# Fitting an antibody to a patchwork surface

The site on this GFA family protein from Lelliottia mixes greasy side chains with acids and histidines. An antibody must cover the hydrophobic patches without stripping water from polar groups and leaving them unpaired. Nothing here has been made or tested: both structures and binding effects are computed.

Target: MDLKLSGGCLCGFIRFTAINPVSTHSCSCDICQKHSGCQTAVWLEFHSADVEWTGEGGTPSLYRSSKTSSRAFCVRCGSSLGAIDDAPVTALLSGVFDHNEAVIFSPHAHSFEDMKPDWWRKIMPDTAG

Starting antibody Fv: VH: EVQLVQSGAEVKKPGESLNISCKASGYIFTRFSIAWVRQLPGKGLEWMGIIFIFDSETRYSPSFQGQVTISADKSISTAYLQWRSLKASDSAVYYCARSYLILPLYDLWGRGTLVTVSS VL: QSVLTQPPSVSGAPGQRVTISCAGSSSNIGAGYEVYWYQQLPGTAPKLLIYGNDQRPSGVPDRFSGSKSGTSASLAITGLQAEDEADYYCQSHDDSNLYGGVFGTGTKVTVL

In silico complex, binder last:
């Protein structure tokens, strides 16, 4: 069976459907920070063939950020959408999905946690319940 | 044919090591996760742990952390469950199951591997 | 340890309806996590019966249905048949470990 997800940019110009994520992870590396504007980004990764761009704007605008990867964004509203790797893997930011509260969005892996600032844990306690 | 083929039954003594296998066929192995489930004789199902094949990350139930090792070899589409030192209480049937990341959507199961540990 | 509690057994005559309860807590079903059901015929591996609280995979008869309310879930079998004699397990995530799930204690269905 197929697990189908959907989402898009803030203004709706860029939209997508994606099936069967292969990874859900967080990353705090400096490239992810500069791309997202957040000190931690949560990504859902897909084989690129499993992502379909369905909005009025077609495929997102791309910035070639390395030899193998491009950063995807909406030219109209500036929303960061994802990273498209030549491997071919498309990573989409969890925040751009329509229904991102489901447990599938919980990361099973974390990268570059050491690049979070030291004050992060002091103001974001784990069990403040 | 989409299937998980598990290695055959094992008869072991306490203290011996063991590696049982789960070979996937008929689907793209790296697109899924593999969970391991124990069933003690006459008892219910217990979740042991999971491997996310795409990035090789593993996670374990607290009850099994440090007791077993889960791994996979992508080149032969095979997942493994390993013990360094078996106990008599490890006698059980062990199942592998395919899933979709962390979801307990186990739509494909192996037939199970019977492990008997007796002195 | 967190557990989903099921009755040890239920029984019914052929053609009858039986229900299997799955009692959870605020840390699992009550936290909004989906419920899955598995059927295990004697001497065989478990088989996915219900996913996403109430969805049937292809090949599962419509006489099997699932529901969830509050901290509990239920599996109903209508038109009970001899081949339905098996063990049934619910499963859901628990706040203590989101990478897997907690299985219910299991219910043996006997067809009289």

Numbering runs sequentially along each chain. Antibody residues are labelled heavy or light; all others belong to the target. Each mutant builds on the current lead, initially the starting antibody.

## 1. Heavy Thr30→Asn/Ile102→Tyr/Leu103→Phe

Heavy Thr30 grazes Val22, while in CDR-H3, heavy Ile102 rests on Val103 and heavy Leu103 on Leu3 and Ile104. Would these replacements make the binder better?

Result: Probably not; it looks far worse, with no reliable predicted pose. Two added rings may crowd the hydrophobic patch.

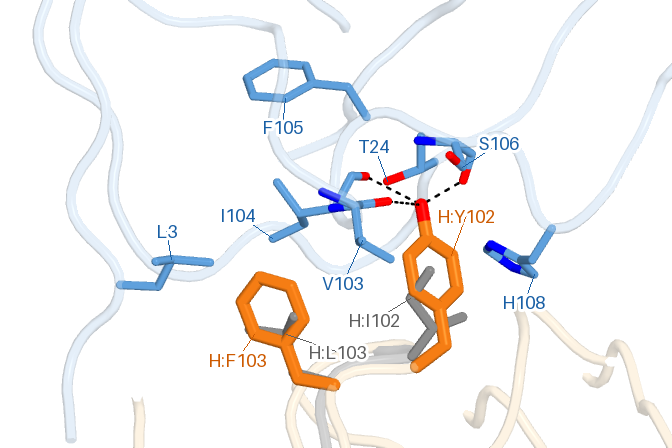
Heavy Ile102→Tyr/Leu103→Phe near Leu3, Val103 and Ile104, with old side chains gray, new ones orange and target residues blue. The close-ups each come from a single predicted structure, whose polar contacts are dashed; the text goes by what most predictions agree on, which may be fewer bonds.

## 2. Heavy Phe52→Trp/Phe54→Val, light Tyr99→Leu

Heavy Phe52 and light Tyr99 lean on His108; heavy Phe54, in CDR-H2, covers Val22 and Val89. Does binding go up, down or stay flat?

Result: Sharply down in the prediction, without a credible pose. Reshaping three aromatic contacts together may spoil the fit.

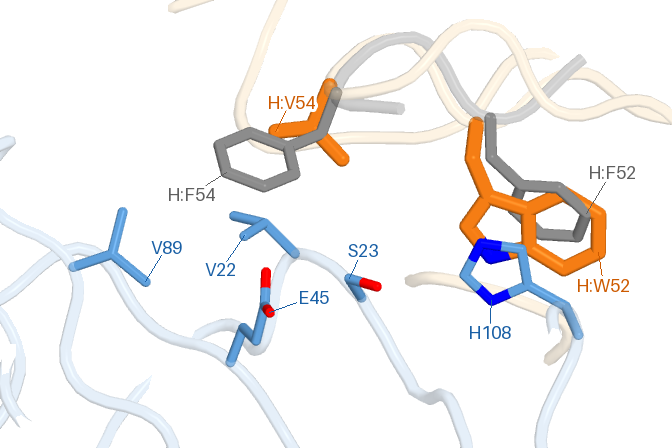
Heavy Phe52→Trp/Phe54→Val near Val22, Val89 and His108.

## 3. Heavy Arg59→Lys/Leu103→Thr/Leu105→Asn

Heavy Arg59 hydrogen-bonds to the His108 backbone, and the two heavy leucines cover Met1, Leu3 and Ile104. Could this mutant hold the target more tightly?

Result: No, a far looser hold is predicted. The pose is uncertain, but polar groups probably suit these greasy partners poorly.

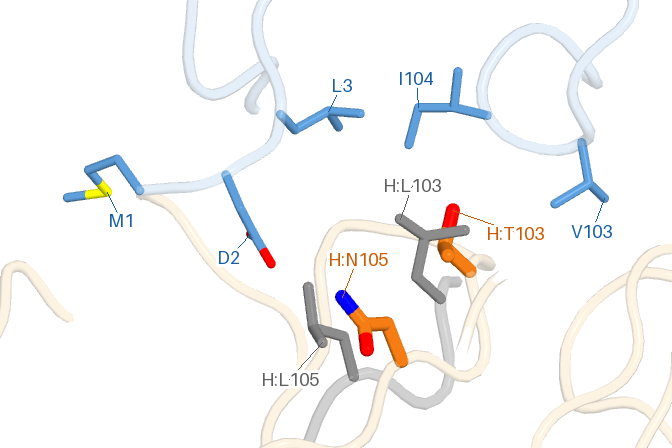
Heavy Leu103→Thr/Leu105→Asn near Met1, Leu3 and Ile104.

## 4. Heavy Phe52→Ser/Phe54→Trp/Tyr100→Arg

The heavy phenylalanines meet His108, Val22 and Val89. Heavy Tyr100 touches Met1 and Leu3 and hydrogen-bonds to the Met1 backbone. Does replacing them compromise recognition?

Result: Yes, predicted recognition suffers. No dependable pose emerges to show which replacement is responsible.

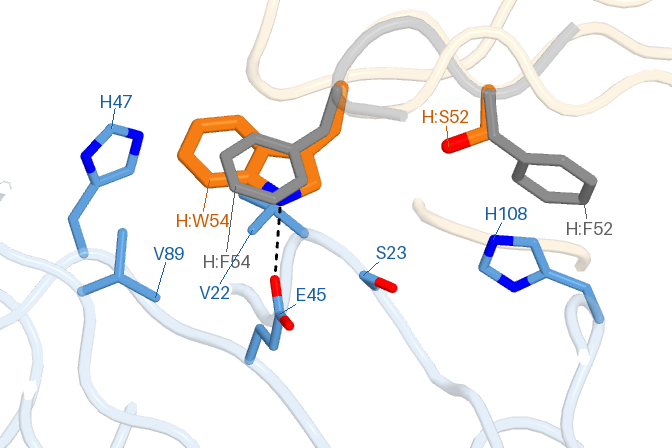
Heavy Phe52→Ser/Phe54→Trp near Val22, Val89 and His108.

## 5. Heavy Phe32→Arg/Asp55→Tyr/Ile102→Val

Heavy Phe32, in CDR-H1, has no steady partner; heavy Asp55 hydrogen-bonds to His108, and heavy Ile102 touches Val103. Is this mutant an upgrade or a downgrade?

Result: A predicted upgrade, and it becomes the current lead. Heavy Tyr55 lies against Ser23 and Glu45 and hydrogen-bonds to the latter, while heavy Glu57 takes over bonding to His108. Heavy Val102 keeps Val103, and heavy Arg32 brushes Met1 and Asn20. Tyrosine may help by offering Glu45 a donor that aspartate lacks, though its contribution is not isolated.

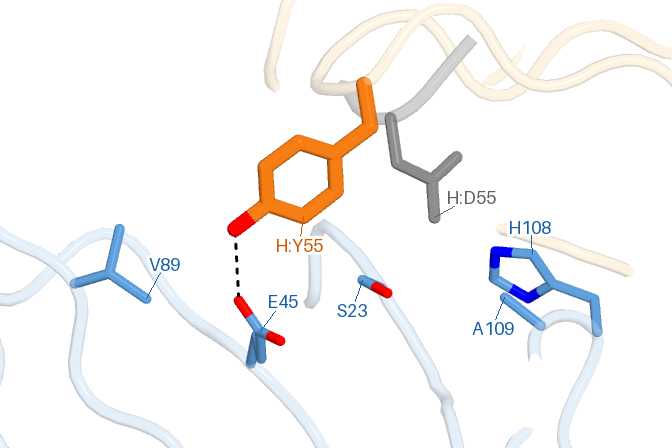
Heavy Asp55→Tyr near Ser23, Glu45 and His108.

## 6. Heavy Phe52→Asn/Tyr55→Lys, light His93→Asn

Heavy Phe52 meets His108, heavy Tyr55 engages Ser23 and Glu45, and light His93 touches Val103. Would these replacements improve the binder?

Result: Probably not; it looks far worse, and the prediction cannot place it reliably. Lysine could pair with Glu45, but losing three rings may outweigh that.

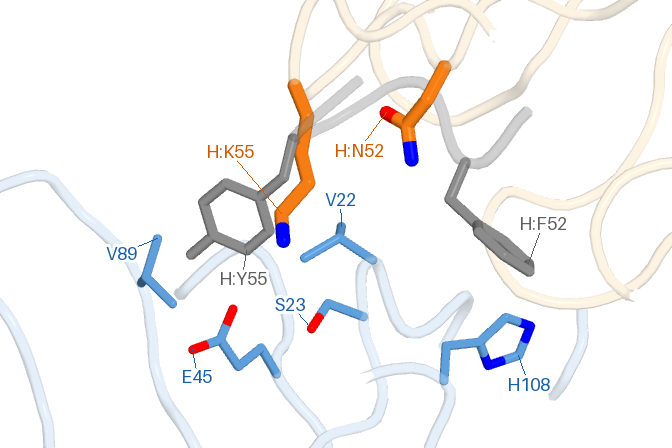
Heavy Phe52→Asn/Tyr55→Lys near Ser23, Glu45 and His108.

## 7. Heavy Thr30→Leu/Tyr55→Asn/Asp107→Asn

Heavy Tyr55 bonds to Glu45, while heavy Thr30 skims Val22 and heavy Asp107 skims Met1. Up, down or flat for binding?

Result: Far down, by prediction, with the pose unresolved. Asparagine may be too short to reproduce the tyrosine's contacts.

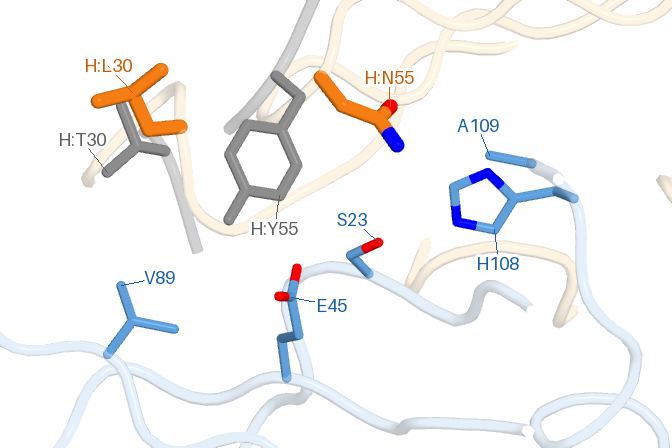
Heavy Thr30→Leu/Tyr55→Asn, shown with Ser23, Glu45 and Val89.

## 8. Heavy Ser99→Gly/Leu101→Ser, light Tyr33→Thr

Heavy Leu101 nestles among Pro21, Val22, Ser23 and Ile104; heavy Ser99 and light Tyr33 lack steady target contacts. Could smaller residues tighten the hold?

Result: Yes, the modelled hold is tighter, making this the current lead. Heavy Ser101 only grazes Pro21, light Thr33 brushes Val103, and heavy Phe52 leaves His108. These contacts do not explain the gain; perhaps CDR-H3 settles more easily with less bulk.

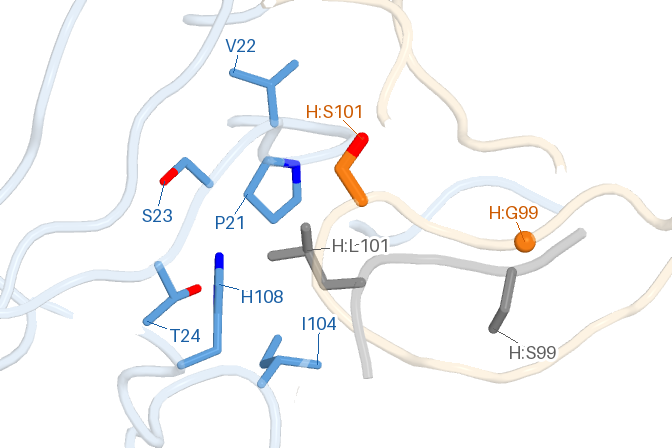
Heavy Ser99→Gly/Leu101→Ser near Pro21, Val22, Ser23 and Ile104.

## 9. Heavy Tyr100→Asn, light Tyr99→Arg

Heavy Tyr100 now rests on Leu3, and light Tyr99, in CDR-L3, on His108. Does this pair compromise recognition?

Result: No, predicted recognition improves, and both replacements join the current lead. Light Arg99 lies against His108 and adds a hydrogen bond, while heavy Asn100 just reaches Leu3 and Pro21. Arginine's long stem and polar tip plausibly suit histidine, though either replacement could contribute.

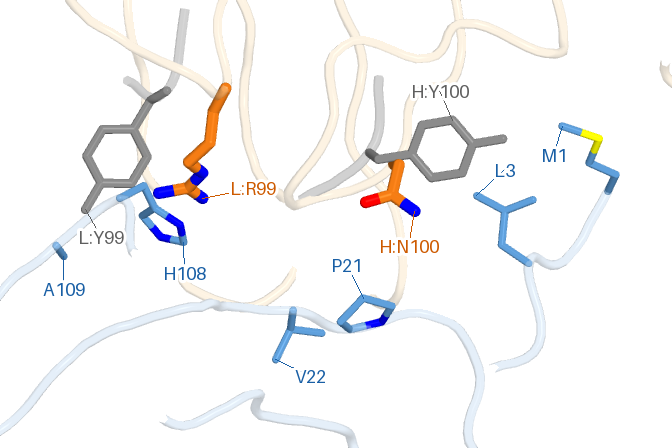
Heavy Tyr100→Asn and light Tyr99→Arg with Leu3, Pro21 and His108.

## 10. Light Gly32→Asn/Thr33→Trp/Tyr51→Phe

Light Gly32 and light Thr33 skim Val103 from CDR-L1; light Tyr51, in the framework, covers Met1 and Leu3. Upgrade or downgrade?

Result: A predicted downgrade. Light Trp33 gains packing against Val103 and Ser106, but light His93 loses Val103 and light Phe51 misses Leu3. The new ring may merely displace an existing contact.

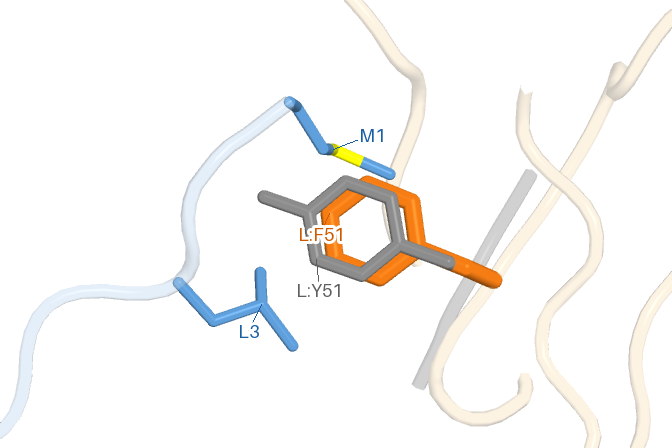
Light Tyr51→Phe beside Met1 and Leu3.

## 11. Heavy Ser33→Asp/Ser101→Phe, light Arg99→Trp

Heavy Ser33 has no steady partner, heavy Ser101 now touches Val22, and light Arg99 bonds to His108. Would this mutant be better?

Result: Probably not; the prediction looks worse. Heavy Phe101 spreads across Pro21 through Thr24 and Ile104, but light Trp99 meets His108 without a hydrogen bond. Heavy Arg32 also loses the Asp2 salt bridge and Asn20 hydrogen bond it makes in the current lead. Extra packing apparently cannot repay these polar losses.

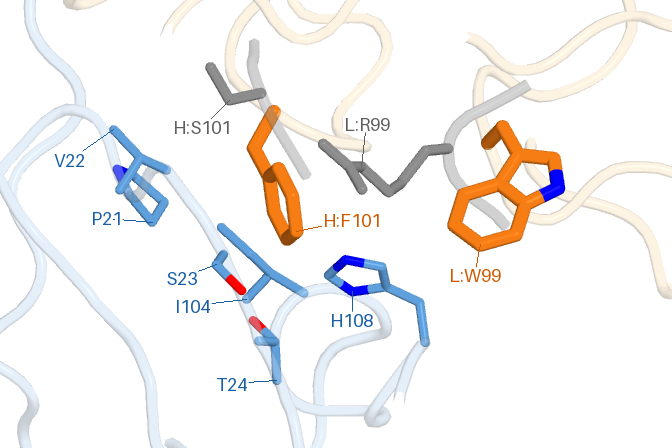
Heavy Ser101→Phe and light Arg99→Trp with Val22, Ile104 and His108.

## 12. Heavy Arg31→Asn/Val102→Leu/Leu103→Phe

Heavy Arg31 hydrogen-bonds to His47 and forms a salt bridge with Asp50. Heavy Val102 now meets Pro21, Ser23 and Ile104; heavy Leu103 covers Val103 and Ile104. Is binding up, down or flat?

Result: Steeply down in the computation, with no trustworthy pose. Asparagine cannot keep the salt bridge, and the larger CDR-H3 residues may not fit.

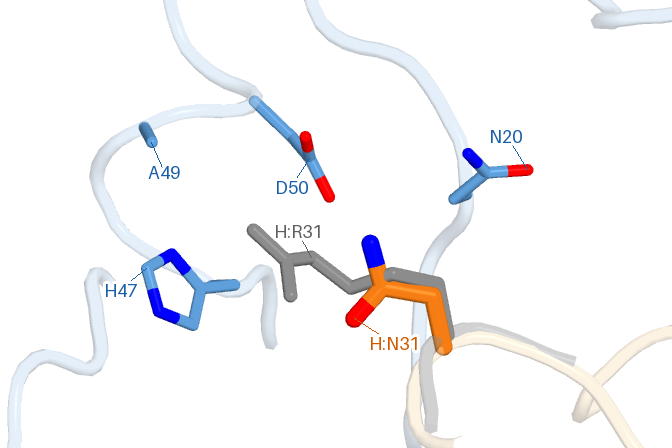
Heavy Arg31→Asn, overlaid on the earlier design's pose, near Asn20, His47 and Asp50.

## 13. Heavy Ser101→Gly/Asp107→Val, light Tyr51→Leu

Heavy Ser101 touches Val22, heavy Asp107 now hydrogen-bonds to the Met1 backbone, and light Tyr51 covers Met1 and Leu3. Could these replacements give a tighter hold?

Result: No, a much looser hold is expected. The placement is uncertain, but valine's side chain cannot hydrogen-bond, so the grip on the target's N-terminus may weaken.

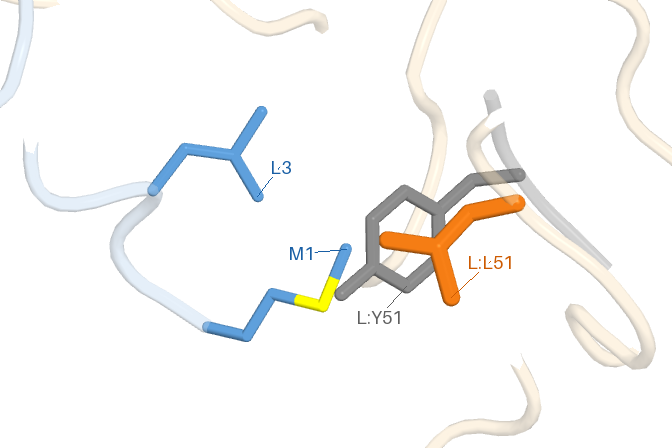
Light Tyr51→Leu, overlaid on the earlier design's pose, beside Met1 and Leu3.

## 14. Heavy Val102→Asn/Asp107→Glu, light Arg99→Val

Heavy Val102 sits among Pro21, Ser23 and Ile104; heavy Asp107 bonds to Met1, and light Arg99 to His108. Does this mutant compromise recognition?

Result: Yes, modelled recognition is poorer, and the pose shifts. Heavy Asn102 bonds to the Val103 backbone and heavy Glu107 retains Met1, but light Val99 offers His108 only packing. Losing that hydrogen bond and the heavy valine's contacts may explain the decline.

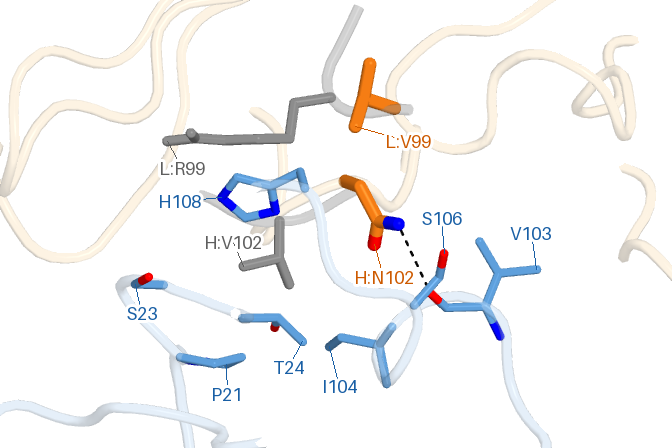
Heavy Val102→Asn and light Arg99→Val with Pro21, Val103, Ile104 and His108.

## 15. Light Gly32→Arg/Pro57→Ile

Light Gly32 grazes Val103, and light Pro57, in CDR-L2, scarcely reaches Met1. Is this an upgrade or a downgrade?

Result: A computed upgrade, carried forward as the current lead. Light Ile57 presses against Met1, while light Arg32 only brushes Val103 and Ser106, and light His93 loses Val103. Better hydrophobic cover for methionine is a plausible cause, though neither replacement appears alone.

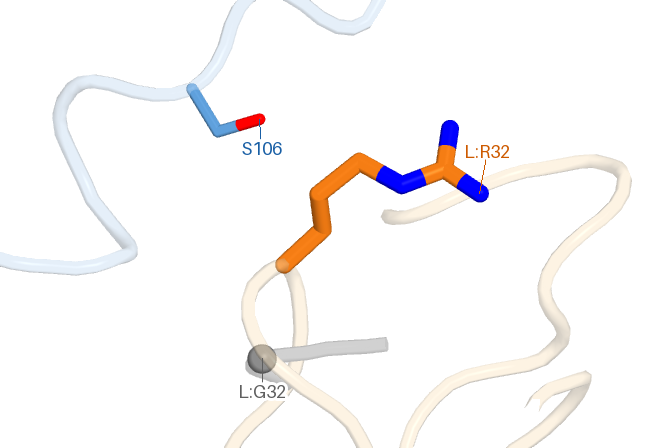
Light Gly32→Arg near Ser106, with the old binder overlaid on the new pose.

## 16. Heavy Arg32→Phe, light Arg32→Gly/Thr33→Tyr

Heavy Arg32 pairs with Asp2 and hydrogen-bonds to Asn20 and the Met1 backbone; both light residues skim Val103. Would restoring these starting residues make the binder better?

Result: Probably not; it is predicted to be far worse. Heavy Phe32 merely rests on Asn20. Light Tyr33 packs against Val103, but light Ile57 loses Met1 and light Tyr51 loses Leu3. The heavy arginine's polar network is probably an important loss.

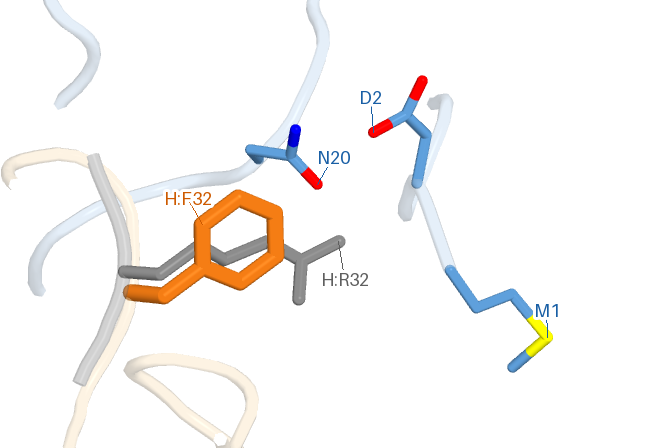
Heavy Arg32→Phe beside Met1, Asp2 and Asn20.

## 17. Heavy Phe54→Trp, light Arg99→Tyr

Heavy Phe54 covers Val22, His47 and Val89, and light Arg99 bonds to His108. Does binding move up, down or stay flat?

Result: Far down, as modelled. Heavy Trp54 keeps the same partners and light Tyr99 bonds to the His108 backbone, but heavy Arg31 loses Asn20, heavy Ser101 loses Val22 and heavy Val102 loses Pro21. The rings may nudge neighbouring loops, though the contacts hardly explain so large a drop.

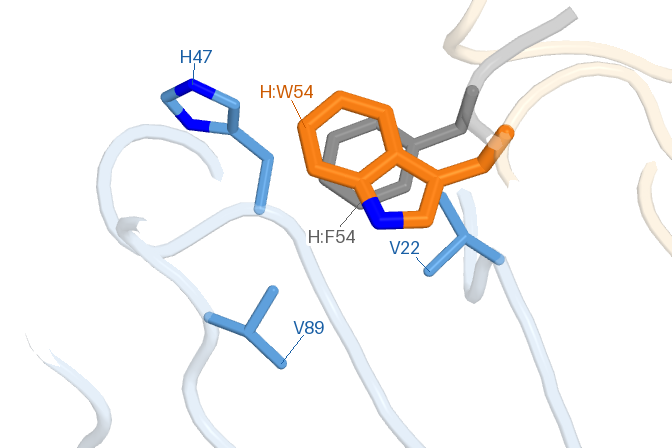
Heavy Phe54→Trp beside Val22, His47 and Val89.

## What this target wants

Mutant 15 is the best overall, predicted to be far better than the start. It carries heavy Phe32→Arg/Asp55→Tyr/Ser99→Gly/Tyr100→Asn/Leu101→Ser/Ile102→Val and light Gly32→Arg/Tyr33→Thr/Pro57→Ile/Tyr99→Arg, and its interface is confidently modelled.

Final antibody: VH: EVQLVQSGAEVKKPGESLNISCKASGYIFTRRSIAWVRQLPGKGLEWMGIIFIFYSETRYSPSFQGQVTISADKSISTAYLQWRSLKASDSAVYYCARGNSVLPLYDLWGRGTLVTVSS VL: QSVLTQPPSVSGAPGQRVTISCAGSSSNIGARTEVYWYQQLPGTAPKLLIYGNDQRISGVPDRFSGSKSGTSASLAITGLQAEDEADYYCQSHDDSNLRGGVFGTGTKVTVL

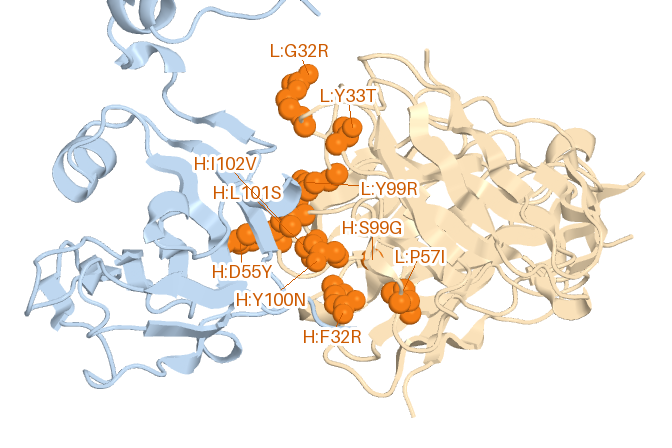
The final complex, with the target pale blue, the binder pale orange and side chains that differ from the start as orange spheres.

Because the replacements come in groups, individual preferences are inferences. For the polar groups, the predictions favor long hydrogen-bond donors: heavy Arg31 for His47 and Asp50, heavy Arg32 for Asp2 and Asn20, heavy Tyr55 for Glu45, and light Arg99 for His108.

For the greasy patches, they favor heavy Phe54 over Val22 and Val89, and the aliphatic heavy Val102 and heavy Leu103 around Ile104, beside a small heavy Ser101. Met1 is best surrounded by heavy Leu105, light Tyr51 and light Ile57, with heavy Asp107 bonding to its backbone.

They disfavor rings at heavy positions 101 to 103, tryptophan at heavy 54, polar replacements at heavy 102, 103 and 105, and extra packing bought at the cost of salt bridges and hydrogen bonds.